# Replacements in a nanobody against a bacterial PIN domain-containing protein

Target, a bacterial PIN domain-containing protein: MIGLDTNVLVRFLTQDDPLQSAQANAFIERQLSPAEPGIIGHIVLCEVGWVLSRAYGYSREQVADALGALLTCRDFQVESPDLGILALQDYRHGTADFSDYLLGRAHQRLGARYTVTFDRKAAEVSQFALLA

Starting nanobody (VHH): EVQLVESGGGVVQPGGSLRLSCAASGFDFILRQMYWYRQAAGIERELIARIGIISNTYYVDSVKGRFTISRDNSENTMYLQMNSLRAEDTGLYYCAADRNYTFDDSDIGYWGQGTLVTVSS

Computed backbone of the complex, before any changes:
Amino acid sequence: MIGLDTNVLVRFLTQDDPLQSAQANAFIERQLSPAEPGIIGHIVLCEVGWVLSRAYGYSREQVADALGALLTCRDFQVESPDLGILALQDYRHGTADFSDYLLGRAHQRLGARYTVTFDRKAAEVSQFALLA
Amino acid sequence: EVQLVESGGGVVQPGGSLRLSCAASGFDFILRQMYWYRQAAGIERELIARIGIISNTYYVDSVKGRFTISRDNSENTMYLQMNSLRAEDTGLYYCAADRNYTFDDSDIGYWGQGTLVTVSS
């Protein structure tokens, strides 16, 4: 199995670089399948979310659709995909970054009662508590 | 086998609305750029709209502001909401998809059968 870096996924999702997007397209088509999926870790998933939102200025709905594609496509194997799906649901209904919601869900899986944060947007869900 | 099945065509008066659907199967719909084409009598098919993986859209000028393309990845279905219909919108409407991950209209590999839209007074 082969791991996928953030920049490869961003080129594939946005199609914004004629050369590198074509290279990403060909790799994903030719090398990945349900039998031999590409690995996407939580770090990469969060970076994709941040890059599409902050660097490319896509709306929350567009970012959520892209992350949903990565989580549900059988050519990809996402780290702990159940946590990613829960975080995506939180993201669609909230105002914080996707990485905040994934962090909160991941900490709960590890046994945290809550995660302390200064982020008021993240603290709107019960996985977090505002510090101060 | 890849199948694209359009529905929702019909007869409508000028100024009316229709919503077309395209049910897709046999490929990974979520990773495909999808297209609507139309063909009026005696004319070649023309692109009217496309939608990418992240629901990024493009419309030709003649439909911009009147037509809306959308997708529902959970149902493997693409839609075209057509408002303010005009006589010149009459034609066969085709759903289409890239054969490969090309993300442009130069390599359309899969076509539906078409659904007829007639705008008449």
């Amino acid at each position: 199995m082969i791991g996928l870096d953030t920049n490869v996924l961003v080129r594939f999702l946005t199609q914004d670089d004629p050369l590198q997007s074509a290279q990403a397209n060909a790799f994903i088509e030719r090398q990945l399948s349900p039998a031999e999926p590409g690995i996407i870790g939580h770090i990469v998933l969060c970076e994709v979310g941040w890059v599409l939102s902050r660097a490319y200025g896509y709306s929350r709905e567009q970012v959520a659709d892209a992350l949903g594609a990565l989580l549900t496509c059988r050519d990809f194997q996402v780290e702990s995909p159940d946590l990613g799906i829960l975080a995506l649901q939180d993201y669609r209904h909230g105002t914080a970054d996707f990485s905040d919601y994934l962090l909160g869900r991941a900490h709960q899986r590890l046994g945290a009662r809550y995660t302390v944060t200064f982020d008021r947007k993240a603290a709107e869900v019960s996985q977090f508590a505002l510090l101060a | 086998e890849v199948q694209l099945v359009e529905s929702g065509g019909g007869v409508v008066q000028p100024g009316g609305s229709l919503r077309l659907s395209c049910a897709a199967s046999g490929f990974d719909f979520i990773l495909r750029q999808m297209y609507w084409y139309r063909q009026a009598a005696g004319i070649e098919r023309e692109l009217i709209a496309r939608i990418g993986i992240i629901s990024n859209t493009y419309y030709v000028d003649s439909v911009k502001g009147r037509f809306t393309i959308s997708r529902d990845n959970s149902e493997n279905t693409m839609y075209l909401q057509m408002n303010s219909l005009r006589a010149e919108d009459t034609g066969l409407y085709y759903c289409a998809a890239d054969r490969n991950y090309t993300f442009d209209d130069s390599d359309i590999g899969y076509w539906g059968q078409g659904t007829l839209v007639t705008v008449s007074s």

The site was largely helical. From the binder's CDR1, Ile30 rested on target Ala69 and Leu31 on target Cys73. In CDR2, Ile53 met target Phe12 and Leu13, Ile54 lay against target Tyr58 and Ala66, and Ser55 hydrogen-bonded to target Asp65. CDR3 set Asn100, Tyr101 and Phe103 against a patch formed by target Phe12, Gln15, Asn25, Ile28 and Glu29. Numbering is sequential along each chain and follows no antibody scheme.

Nothing was assayed; all structures and effects on binding were computed.

## Round 1: Y101T

Were the binder to take on Y101T, the predicted result would be a large loss of binding. In CDR3, Tyr101 had lain against target Phe12, Asn25, Ile28 and Glu29, with a backbone hydrogen bond to Asn25. The variant could not be placed reliably on the target. Threonine is probably too short to cover the surface that the ring spanned.

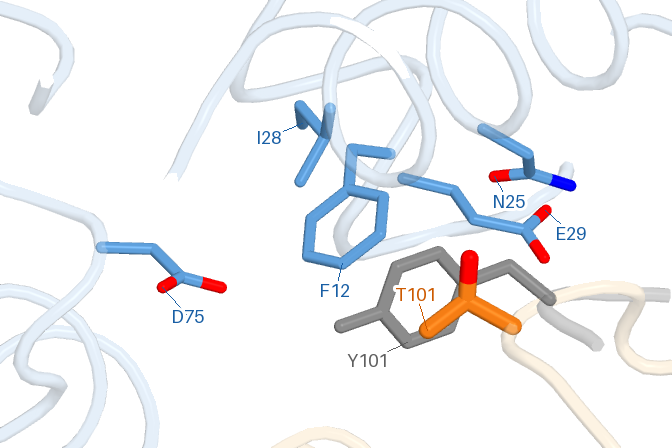
Y101T with the old side chain in gray, the new one in orange, and target Phe12, Asn25, Ile28, Glu29 and Asp75 in blue. Each close-up shows one of several predicted models, with close polar atoms joined by dashes; the text follows the consensus of the predictions, so the two can differ.

## Round 2: D28G, S55K and Y101M

The predicted affinity of the D28G, S55K and Y101M variant sank far below the running best. Binder Asp28 had only grazed target Cys73 and Arg74, but the other replacements removed the Tyr101 ring and the serine that bonded to target Asp65. No dependable pose emerged. Losing the tyrosine may have been enough, although the effects could not be separated.

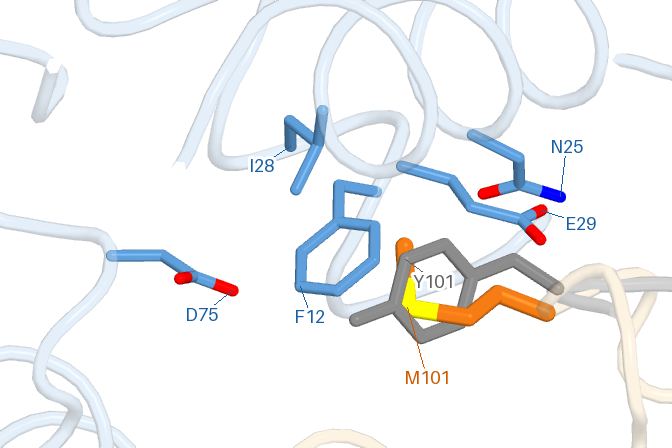
Y101M beside target Phe12, Asn25, Ile28 and Glu29.

## Round 3: F103S

With F103S, the binder was predicted to hold the target more loosely. Phe103 in CDR3 had rested against target Phe12, Gln15 and Asn25, and the variant's contacts were uncertain. A small polar serine would be a poor substitute for a ring that shielded the target's aromatic Phe12 from water.

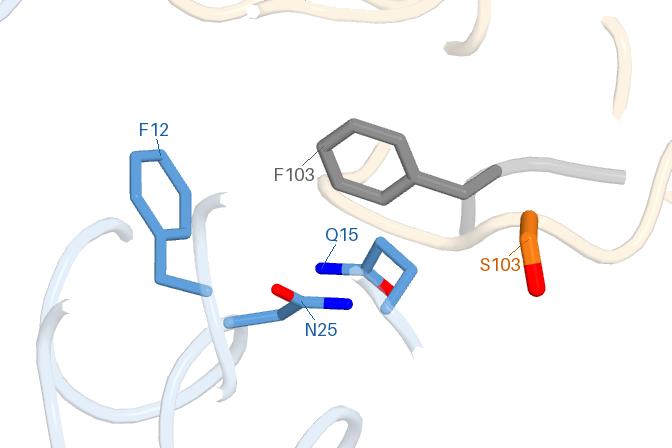
F103S with target Phe12, Gln15 and Asn25.

## Round 4: S55F

The modelled interaction between the target and the S55F variant suffered. Phenylalanine has no hydroxyl to reproduce the hydrogen bond from binder Ser55 to target Asp65, and it would bring a bulky nonpolar ring near that acid. With no trustworthy pose, the lost bond and the added bulk both remained possible causes.

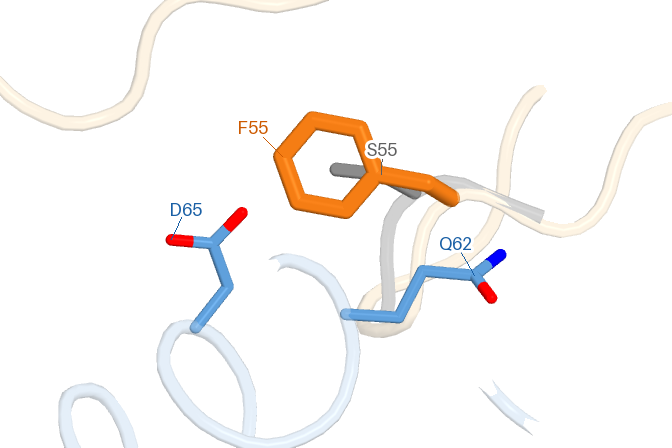
S55F near target Gln62 and Asp65.

## Round 5: N100R, F103W and D105E

For N100R, F103W and D105E, the predicted outcome was a loss of affinity. Within CDR3, Asn100 had leaned on target Glu29 and Phe103 on the patch around target Phe12, while Asp105 had no lasting contact. Tryptophan may have been too large for the space phenylalanine filled, but the pose was unresolved and none of these replacements was tested alone.

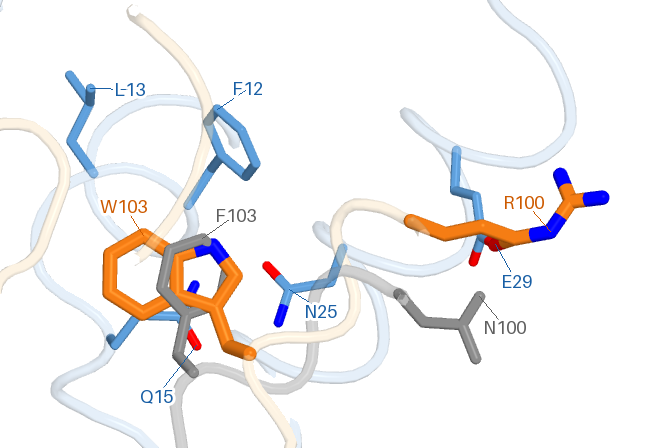
F103W and N100R with target Phe12, Leu13, Gln15, Asn25 and Glu29.

## Round 6: L31Y

In the model, L31Y rendered the binder far less sticky toward the target. Leu31 in CDR1 had sat against Cys73, in a target loop. The variant found no convincing placement, perhaps because this spot could not accommodate a rigid ring tipped with a hydroxyl. The starting design remained the running best.

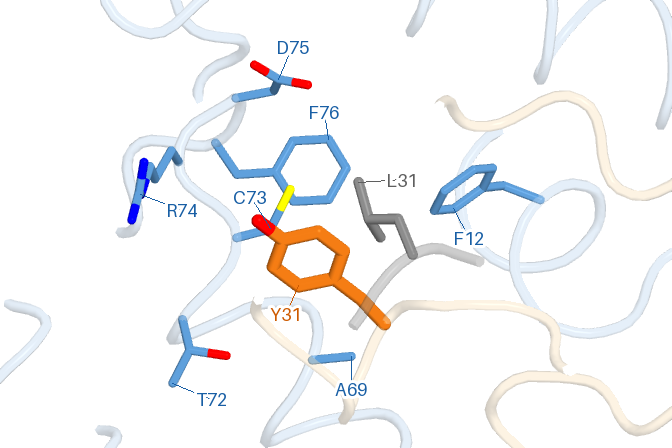
L31Y among target Phe12, Ala69, Cys73 and Phe76.

## Round 7: I30P

Were the binder to take on I30P, the expected result would be an improvement in binding. Pro30 rested on the target's helical Ala69 just as isoleucine had, so that contact did not explain the gain. Proline restricts the backbone and may have held CDR1 in a suitable shape while keeping a nonpolar face against the alanine. I30P was carried forward.

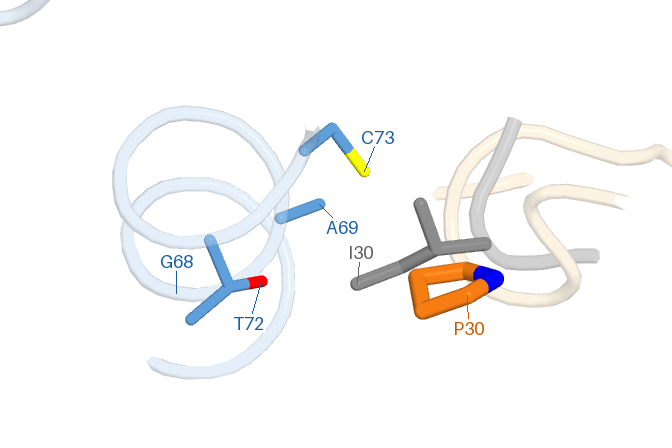
I30P beside target Gly68, Ala69, Thr72 and Cys73.

## Round 8: P30L, I53S and Y101R

The computed affinity of the P30L, I53S and Y101R variant fell far below the running best. The binder gave up its new proline, the Tyr101 ring and the isoleucine that covered target Phe12 and Leu13. No reliable pose was obtained. Stripping nonpolar contact from target Phe12 in both CDR2 and CDR3 was a plausible cause.

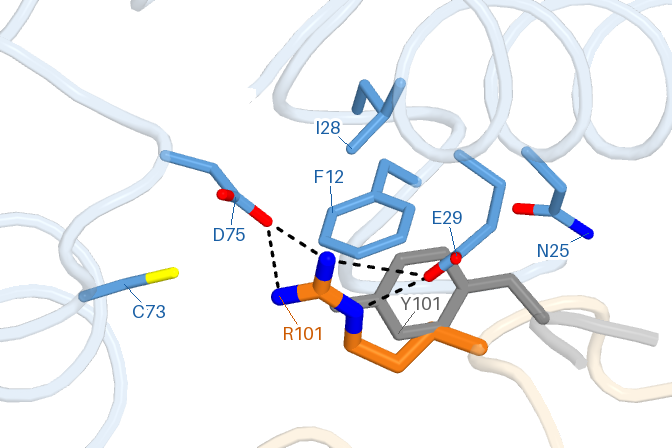
Y101R with target Phe12, Ile28, Glu29 and Asp75.

## Round 9: L31V, Y101N and T102K

With L31V, Y101N and T102K, the binder was predicted to bind much more loosely. In the running best, Leu31 reached target Cys73 and Phe76, while Thr102 merely brushed target Asn25. Valine and asparagine shortened the packing side chains at binder positions 31 and 101, which may have left gaps, though the complex was too uncertain to show them.

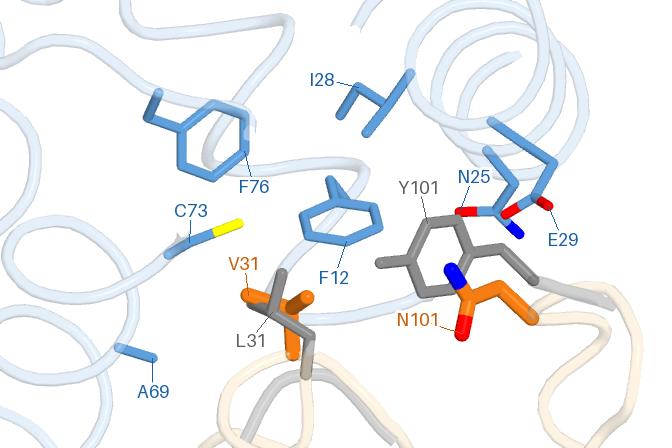
Y101N and L31V with target Phe12, Asn25, Ile28, Cys73 and Phe76.

## Round 10: P30L, I53R and Y101R

The predicted interaction between the target and the P30L, I53R and Y101R variant suffered heavily. This repeated round 8 with arginine instead of serine at binder position 53, and again no pose was dependable. Neither polar residue is a natural partner for target Phe12 and Leu13, but the shared replacements could also have caused both losses.

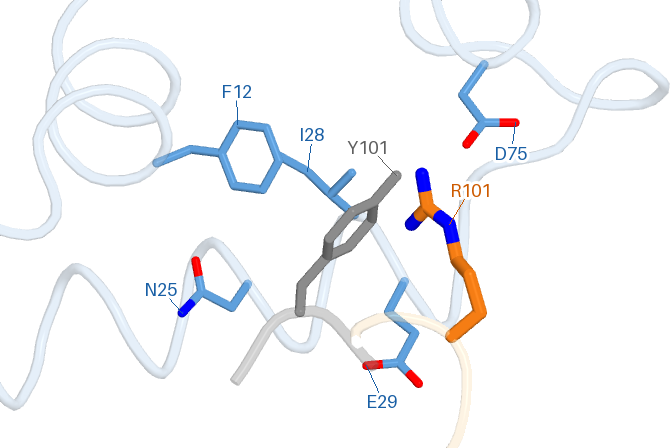
Y101R laid onto the earlier design's pose, with target Phe12, Asn25, Ile28, Glu29 and Asp75.

## Round 11: Y101T

For Y101T, now alongside Pro30, the predicted outcome was again a large loss of affinity. The ring that lay on target Phe12 and Ile28 was gone, and the binder had no clear placement. Whatever proline contributed in CDR1 did not make up for this change in CDR3.

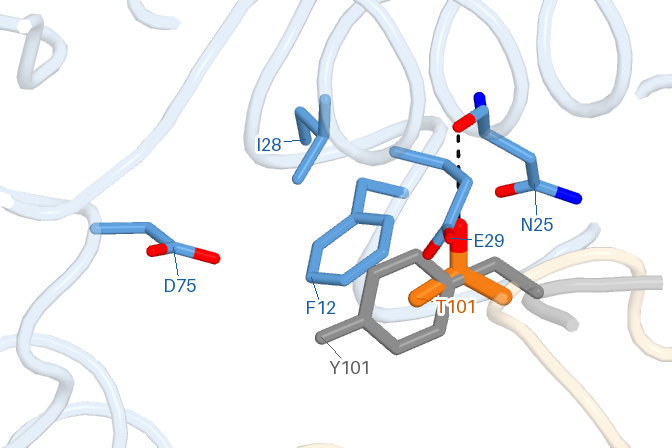
Y101T near target Phe12, Asn25, Ile28 and Glu29.

## Round 12: Y101A

As modelled, Y101A left the binder far less sticky toward the target. Alanine offers only a methyl group toward target Phe12 and Ile28, and no firm pose resulted. Since it lacks threonine's branch and hydroxyl yet also fared badly, the missing reach and packing of tyrosine seemed the likelier explanation for both.

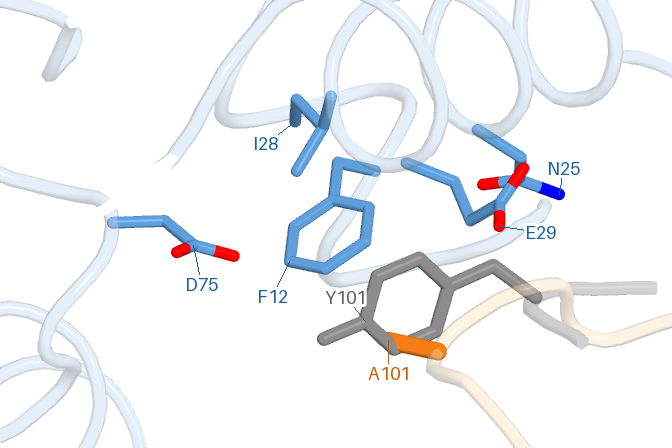
Y101A with target Phe12, Asn25, Ile28 and Glu29.

## Round 13: I54P

Were the binder to take on I54P, the predicted result would be a large loss of binding. In the running best, Ile54 nestled against target Thr14, Tyr58 and Ala66 and made a backbone hydrogen bond to target Gln62. Proline has less reach, lacks an amide hydrogen and constrains the chain, so it could have disturbed both packing and bonding. The variant's own contacts could not be established.

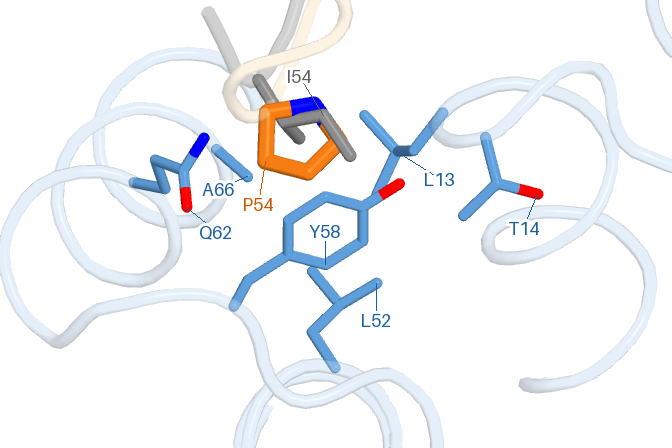
I54P laid onto the earlier design's pose, with target Thr14, Tyr58, Gln62 and Ala66.

## Round 14: S55I, N56P and Y101R

The predicted affinity of the S55I, N56P and Y101R variant stayed about level with the running best. Binder Arg101 kept contact with target Phe12 and lost target Asn25 and Ile28. It formed salt bridges to target Glu29 and Asp75, plus a backbone hydrogen bond to Glu29.

In CDR2, Ser55 had by now only skimmed target Gln62 and Asp65, whereas Ile55 settled on target Thr14 and Gln15. Binder Pro56 lost asparagine's faint contact with target Thr14 and Gln62, and binder Ile54 traded target Ala66 for Leu13, Leu52 and Gln62. Arginine could therefore be accommodated at 101 with Pro30 and Ile53 intact, although the CDR2 changes may have offset a cost. None of these replacements was carried forward.

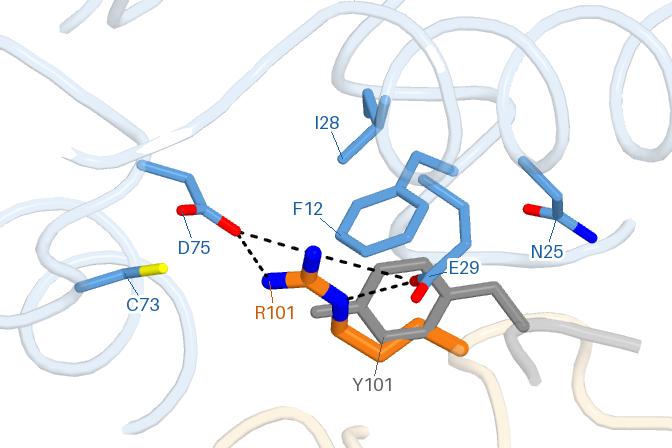
Y101R among target Phe12, Asn25, Ile28, Glu29 and Asp75.

## Round 15: L31M

With L31M, the binder was predicted to hold the target more tightly. Met31 kept leucine's contacts with target Cys73 and Phe76 and extended to target Phe12 and Ala69. A flexible, unbranched side chain probably followed this nonpolar surface better than branched leucine or rigid tyrosine. A close approach of like charges between binder Asp28 and target Asp75 also disappeared. L31M joined I30P in the running best.

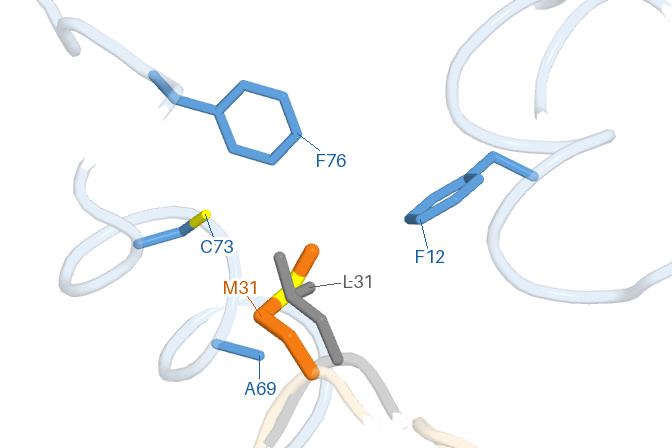
L31M with target Phe12, Ala69, Cys73 and Phe76.

## Round 16: N100K, D105E and I108V

The modelled interaction between the target and the N100K, D105E and I108V variant benefited greatly. Binder Lys100 lay against target Glu29 as asparagine had, and added a salt bridge to target Asp75. Binder positions 105 and 108 had no lasting target contact before or after.

Elsewhere, binder Asp28 settled against target Cys73, hydrogen-bonded to the backbone of target Arg74 and formed a salt bridge with its side chain. Binder Tyr101 lost its packing and hydrogen bond with target Asn25. The new charge pairs plausibly explained the gain, but N100K was never isolated, so the credit belonged to the set. All three replacements were kept.

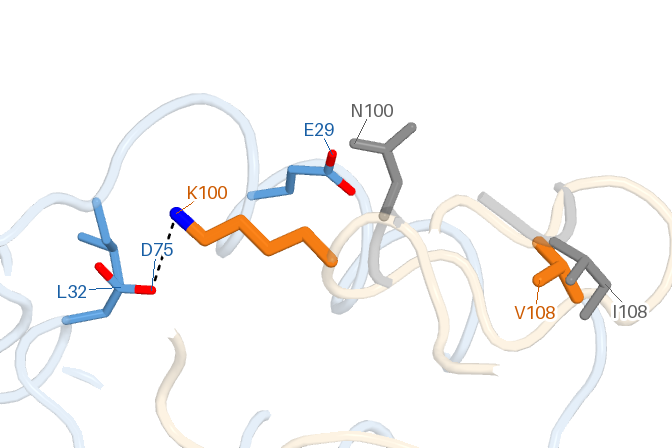
N100K and I108V with target Glu29, Leu32 and Asp75.

## The design with I30P, L31M, N100K, D105E and I108V

The round 16 variant was the best overall, with a confidently modelled interface and predicted binding far better than that of the start.

Final sequence: EVQLVESGGGVVQPGGSLRLSCAASGFDFPMRQMYWYRQAAGIERELIARIGIISNTYYVDSVKGRFTISRDNSENTMYLQMNSLRAEDTGLYYCAADRKYTFDESDVGYWGQGTLVTVSS

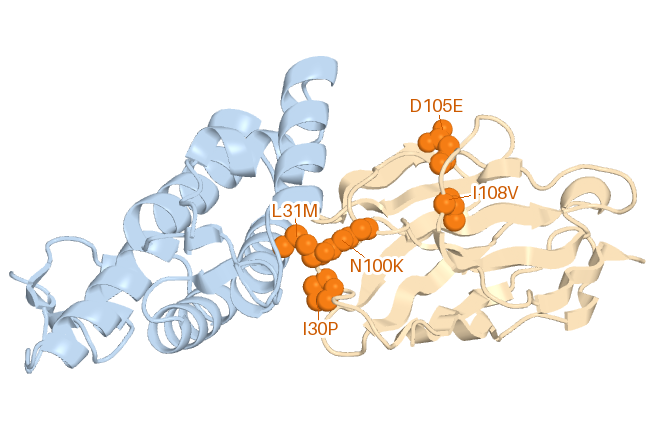
The whole final complex, with the target in pale blue, the binder in pale orange and side chains that differ from the start as orange spheres.

## What this target wants from a binder

The predictions favor nonpolar packing around target Phe12, supplied by binder Met31, Ile53, Tyr101 and Phe103. They prefer a flexible hydrophobic side chain at 31 and phenylalanine at 103, while Ile53 was changed only in combination. Position 101 appears to need reach: the final tyrosine spanned target Phe12 and Ile28 and hydrogen-bonded to target Asp75, and arginine drew level only alongside CDR2 changes.

Around this core, they favor binder Pro30 against target Ala69, and isoleucine at 54, which, like Ser55, ended with a backbone hydrogen bond to target Gln62. Complementary charges also appear helpful, with binder Lys100 facing target Asp75 and binder Asp28 facing target Arg74. A positive charge at 100 was no guarantee, since arginine there belonged to a variant predicted to bind more weakly.

The predictions argue against small side chains at binder position 101, serine at 103, tyrosine at 31, phenylalanine at 55 and proline at 54.